Student: How can a small protein cover a helical surface where leucines and isoleucines lie among charged and amide side chains, without burying polar groups unpaired? The target is the flagellar protein FlgN from Bacillaceae, and the design is a 64-residue minibinder.

Target: MSSQTLIEAMETLLDLHQQLLAMTIEKTEVLQKNDIETLSKMIREEQKVLTAIQVAEQKREKASLLITNQKEATVSDILKELEDAQQERLSELQIALIQVLGELQEANALNQQLLQYSLQFVNMNLDLLTPEQELPNYTKEQGTINPYSEQKRSMFDSQA

Starting binder: SKDEEREEEDSAQFAKLMILIALASGKKLTKKEIEKIVEMGISSGEVSVRITRLRENYRIAFLQ

In silico complex, binder last:
Amino acid sequence: MSSQTLIEAMETLLDLHQQLLAMTIEKTEVLQKNDIETLSKMIREEQKVLTAIQVAEQKREKASLLITNQKEATVSDILKELEDAQQERLSELQIALIQVLGELQEANALNQQLLQYSLQFVNMNLDLLTPEQELPNYTKEQGTINPYSEQKRSMFDSQA
Amino acid sequence: SKDEEREEEDSAQFAKLMILIALASGKKLTKKEIEKIVEMGISSGEVSVRITRLRENYRIAFLQ
């Protein structure tokens, strides 16, 4: 019962991370198309999946606690309590999840780079057309979290 | 906080890019449209940081 619950939670975690990976990869194409509406929908879907991952991890944690009587059980601790078939399945799920997490980090980093490159490209074109015009950076560190600014100054400037 | 700085940078990059592209295409943006883009930027920055920290921030740490 507890071991089956653990395996199911791990399968759910893998599936959710695979969904998030597919979305993160699709986001690369949507960013290149500058499709704001699709980006807005993707952000909401990503938030839902991230929340579902939190829920599934809570279930995994509870199942691990029931199996090992340890709050911070390692995979090795859990494997000691499982039968051979379940040990094999858990090891498969662990390897797959580690791989998907790595792929997620790479895809997410690519999207961050695309944002930076797109900003450099747009800023360069603005300089060619209006070389003295600069768009302000939004930042919390400037002491304001409201990116709205006076219509004459800059829509991007944020101050505290 | 390094996570807070990263989230702010991603949020600013997203919002700035979307607004700049709209302005470059000759589109006029209302105050409400700007506010919506800013909210999208905040949400996008949050998502980006959460994905970056999945392995470290969730209790999936037992996978390491």

Tutor: The binder meets that surface with two helices. Every structure and outcome here is computed, with no binding measurement behind it. Each round makes replacements in the template, the best design so far, and is compared with it.

Student: What does S43E do?

Tutor: It is predicted to be beneficial and enters the template. Serine and glutamate at this helix 2 position both only graze target I43 and Q47, so the contacts do not explain the gain.

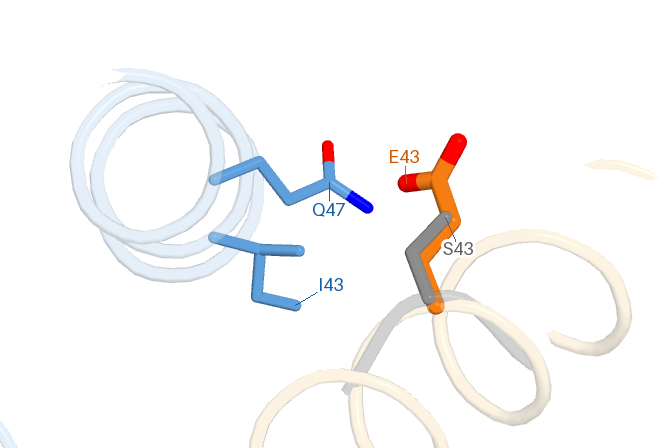
S43E near target I43 and Q47, with the old side chain gray, the new one orange and target residues blue. Each close-up shows one of several predicted models, with close polar atoms joined by dashes; the discussion ignores those that don't recur across predictions.

Student: And F14V, in helix 1?

Tutor: That variant is inferior by the score, so F14 stays. Phenylalanine rests against target L39 and L115, whereas valine reaches only L115. The smaller side chain probably cannot span this hydrophobic patch.

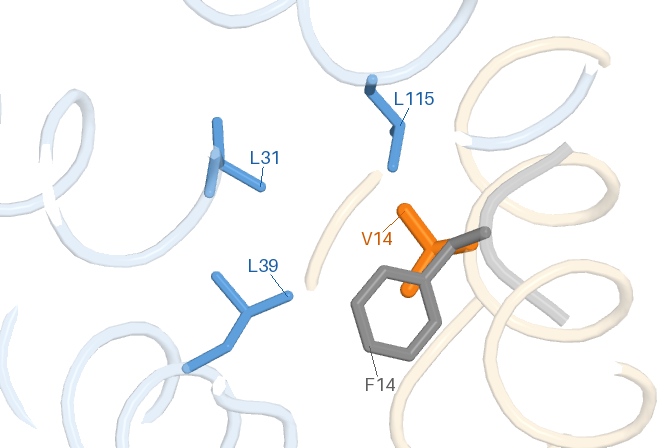
F14V with target L31, L39 and L115.

Student: How does Q13M/L17I fare?

Tutor: It is less likely to bind, by the model, and is dropped. In helix 1, position 13 moves from target L119 to Q116, while position 17 keeps target L115 and L119 but loses S118. Isoleucine branches nearer the backbone and may fit less well, though either replacement could be responsible.

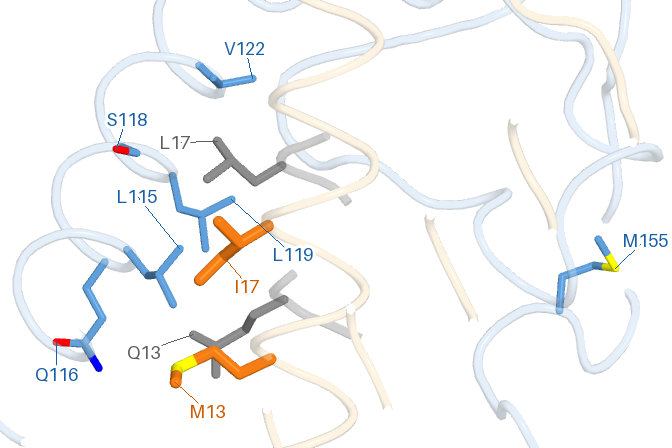
Q13M/L17I with target L115, Q116, S118 and L119.

Student: What about F14L/R55I?

Tutor: The pair is predicted to be deleterious, and the template stands. Leucine retains the contacts with target L39 and L115. In helix 2, isoleucine meets target L104 and Q105, where arginine had little contact. However, binder S48 and T52 lose hydrogen bonds to target N108, and binder I51 loses its backbone bond to target Q105. Those polar losses may outweigh the added packing.

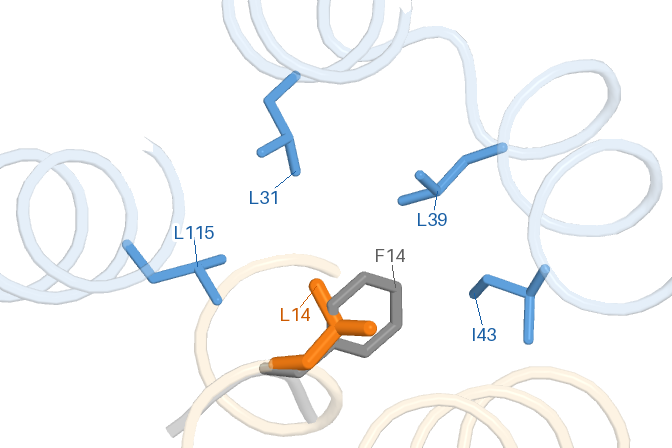
F14L with target L31, L39, I43 and L115.

Student: What happens with Q64N?

Tutor: It is level by the score, so Q64 remains. The terminal glutamine touches target T74, while the shorter asparagine finds no lasting partner, suggesting that this contact contributes little.

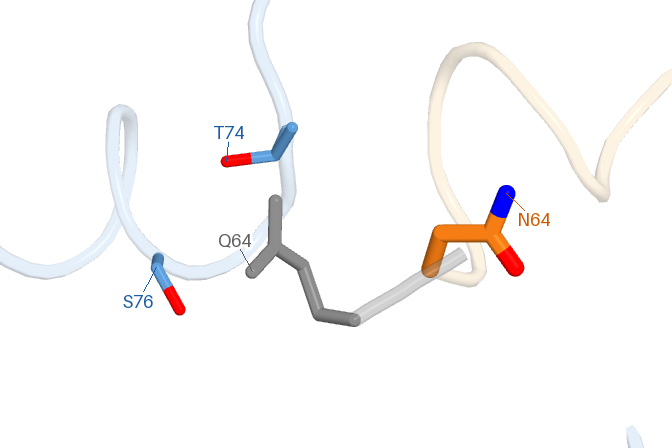
Q64N near target T74 and S76.

Student: And Q13E/M40T?

Tutor: The prediction is neutral, and neither is kept. Position 13 gives up target L119 and only brushes Q112 and Q116. In helix 2, threonine reaches target I36, L39 and S40 just as methionine does, so a long side chain seems unnecessary there.

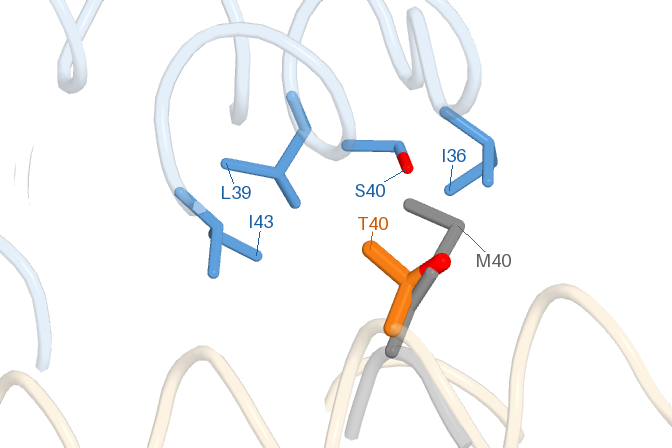
M40T with target I36, L39, S40 and I43.

Student: What comes of D10L/I21R?

Tutor: This design is superior by the score and becomes the template. Both positions lie in helix 1. Aspartate hardly reaches target Q112, whereas leucine settles against it, and binder R6 gains a hydrogen bond to that glutamine. At 21, arginine preserves isoleucine's contact with target N34 and adds hydrogen bonds to target S118 and the backbone of L31. Its long stem and donor-rich tip plausibly suit this polar spot, but the credit cannot be divided between the replacements.

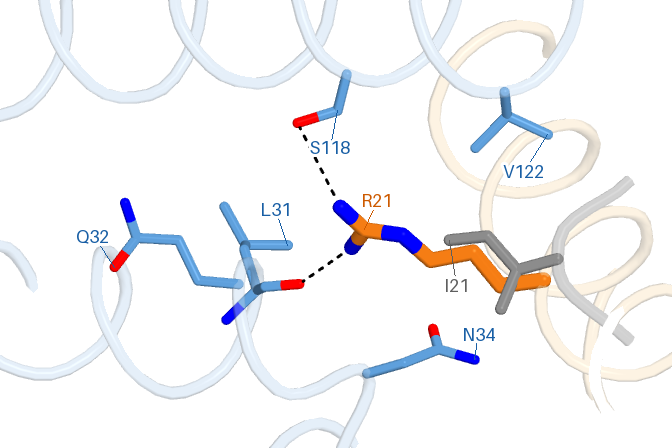
I21R with target L31, N34 and S118.

Student: How about R50I/L54F, in helix 2?

Tutor: It is far less likely to bind, by the model, and is discarded. In the template, R50 touches target L50 and hydrogen-bonds to Q54, while binder L54 lies against target L50 and L101. The variant cannot be placed reliably, so its contacts are unknown. Removing a hydrogen-bond donor or crowding the site with a ring are only possible causes.

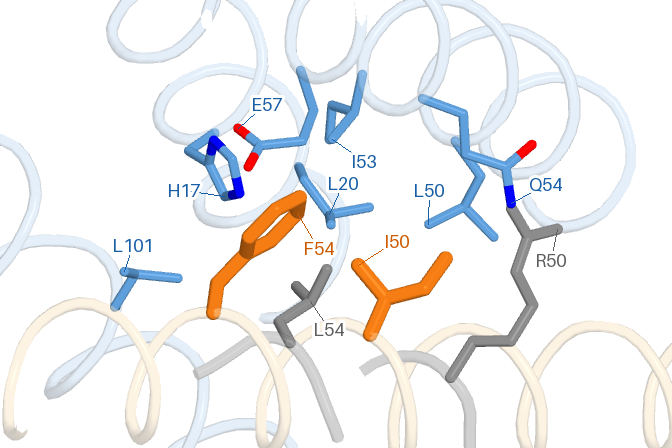
R50I/L54F with target L50, I53, Q54 and L101.

Student: What does I37V/S48Y do?

Tutor: It is predicted to be deleterious, so the template holds. In helix 2, position 37 loses a faint contact with target I36. Tyrosine keeps serine's backbone hydrogen bond to target N108 and adds packing against N108 and Q112. These contacts give no clear reason for the decline.

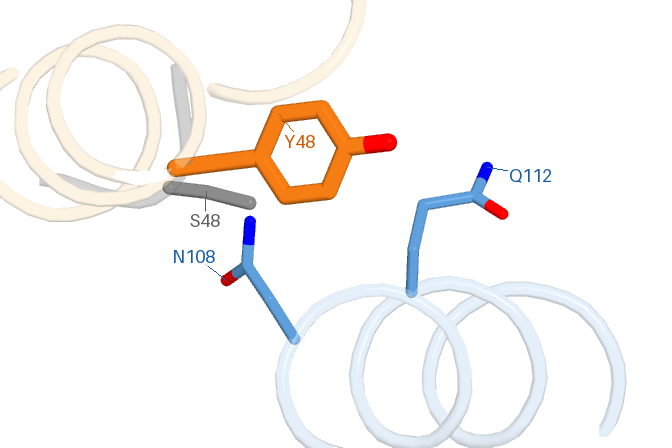
S48Y beside target N108 and Q112.

Student: And I51R/F62M?

Tutor: That pair is far inferior by the score and is rejected. Binder I51 sits among target L20, L50, L104 and N108. Arginine there forms hydrogen bonds to target T24 and N108 and a salt bridge with E46, but loses L104 and approaches the like charge of K27. Further along helix 2, methionine adds target M10, Q94 and L97 to phenylalanine's contact with V75. The binder shifts, and helix 1 loses contacts with target Q112 and L115. Burying a charge among leucines may cost more than the new bonds repay, although I51R is not tested alone.

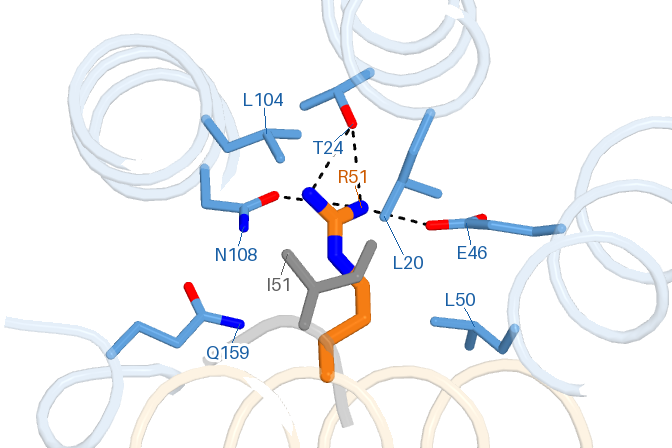
I51R among target L20, T24, E46, L50, L104 and N108.

Student: What does M40T do by itself?

Tutor: It is about as likely to bind, by the model, and M40 stays. Threonine keeps target L39 and S40 while giving up I36 and I43, which again suggests a tolerant position.

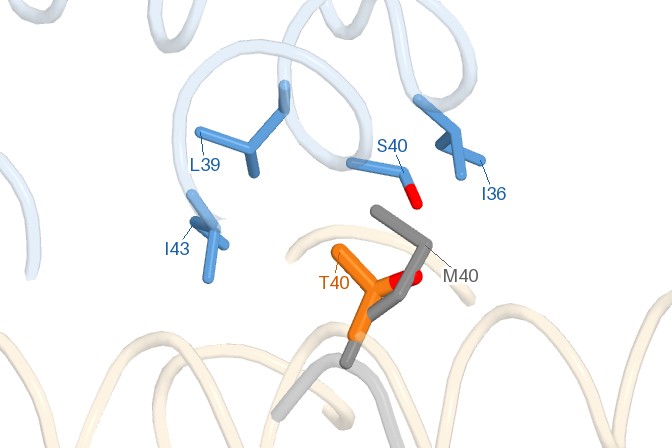
M40T beside target I36, L39, S40 and I43.

Student: What about L10Y?

Tutor: It is predicted to be neutral, leaving L10 in place. Tyrosine touches target L115 as well as Q112, but binder R6 loses its hydrogen bond to target Q112. The gain and loss may cancel.

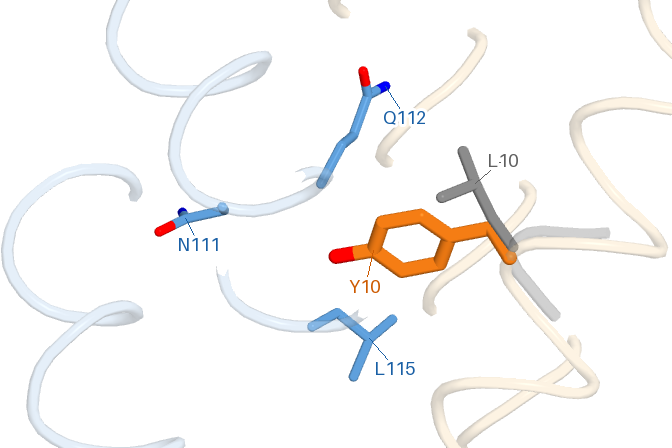
L10Y with target N111, Q112 and L115.

Student: How does S44F/I51M fare?

Tutor: It is more likely to bind, by the model, and both replacements join the template. In helix 2, serine scarcely reaches target I43, whereas phenylalanine contacts target K27, I43 and L115. Methionine retains target L20, L50 and N108, trading L104 for E46. The ring plausibly covers exposed hydrophobic surface while methionine keeps its site uncharged, though neither effect is isolated. The gain comes despite binder R21 losing its hydrogen bond to target S118.

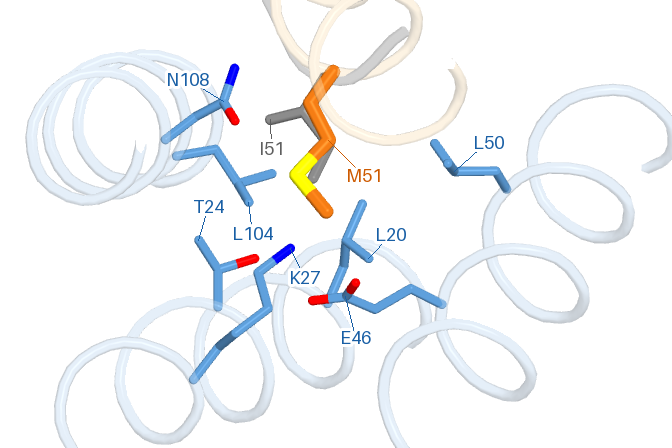
I51M among target L20, E46, L50, L104 and N108.

Student: And L20F/R55E?

Tutor: The pair ties with the template by the score and is not adopted. Phenylalanine in helix 1 meets target V122 and L126, as leucine does. Glutamate, replacing a loosely engaged arginine, touches target L104 and hydrogen-bonds to the backbone of Q105. The binder shifts and its F62 changes partners, with no net predicted benefit.

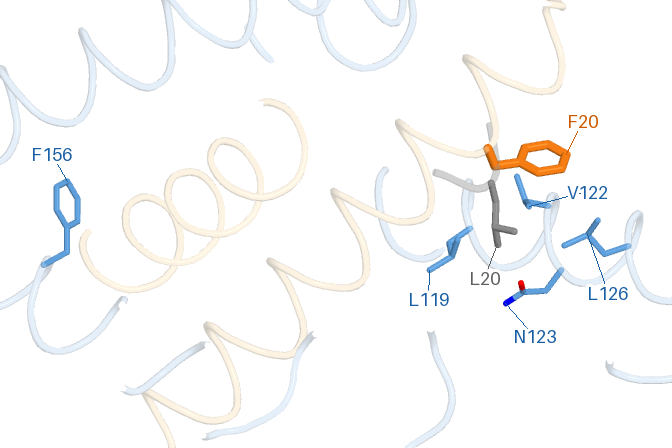
L20F with target L119, V122, N123 and L126.

Student: What does Q64N do on this template?

Tutor: Once more it is predicted to be neutral, and Q64 stays. Asparagine loses both the packing and the backbone hydrogen bond with target T74, so that attachment appears dispensable.

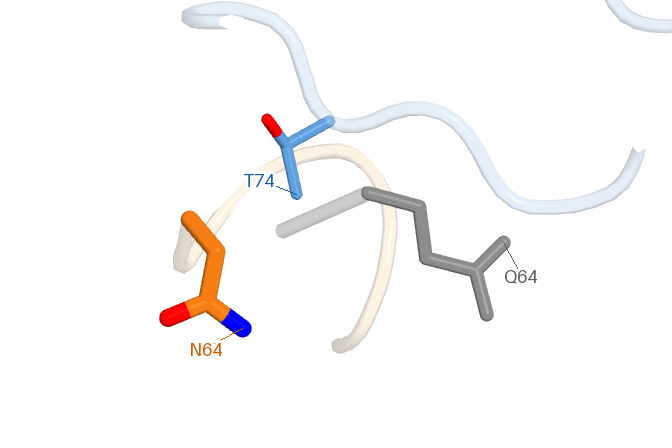
Q64N near target T74, with the old binder laid onto the new pose.

Student: What about reversing a charge with E43K?

Tutor: The variant is comparable by the score, so E43 remains. Glutamate lies against target Q47, and lysine against I43 and Q47. Since either charge serves, the earlier gain from S43E probably does not depend on negative charge.

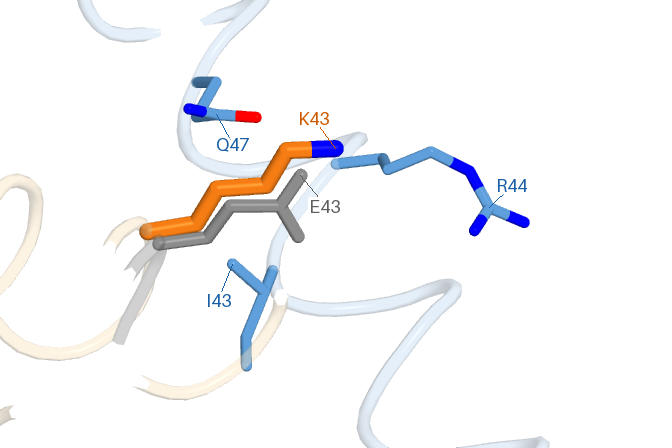
E43K with target I43, R44 and Q47.

Student: And A61I/F62K?

Tutor: It is neither more nor less likely to bind, by the model, and the template is unchanged. At the end of helix 2, lysine loses phenylalanine's contacts with target Q94, L97 and I98. Meanwhile isoleucine reaches target L97 and L101, where alanine only skims R60 and A73. One hydrophobic side chain may be standing in for its neighbor.

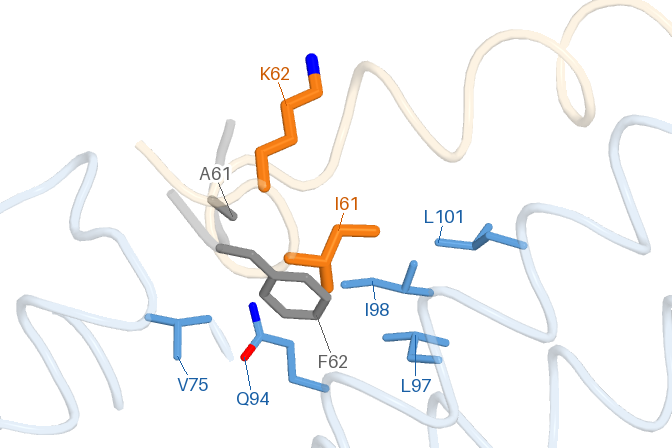
A61I/F62K with target Q94, L97, I98 and L101, with the old binder laid onto the new pose.

Student: Which design is best overall?

Tutor: The one carrying D10L/I21R/S43E/S44F/I51M. It is far superior to the start by the score, and its interface is predicted with confidence.

Its sequence: SKDEEREEELSAQFAKLMILRALASGKKLTKKEIEKIVEMGIEFGEVSVRMTRLRENYRIAFLQ

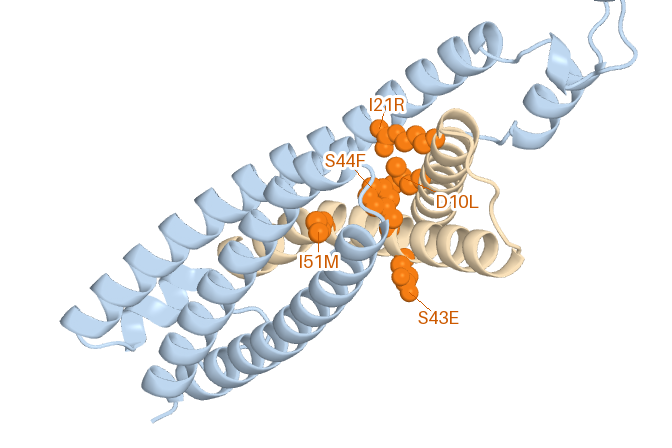
The whole final complex, with the target pale blue, the binder pale orange and side chains that differ from the start as orange spheres.

Student: So what does this target want from a binder?

Tutor: The predictions favor a hydrophobic center bordered by hydrogen bonds. Aromatic binder residues F14 and F44 cover target I43 and L115, and binder L17 lies along target L115 to V122. An uncharged, nonpolar residue at 51 suits target L20 and L50. Around these, binder S48 and T52 bond to target N108, and binder R21 to the backbone of target L31, while binder L10 and R6 engage target Q112. Position 43 does better with glutamate than serine, and also accepts lysine. Binder positions 40 and 64 tolerate shorter side chains.

The predictions argue against shrinking F14 to valine. With less certainty, because the replacements come in pairs, they also disfavor a charge at 51, a bulky ring at 48, and replacing R50 and L54 together with isoleucine and phenylalanine. Extra contacts alone do not ensure better predicted binding.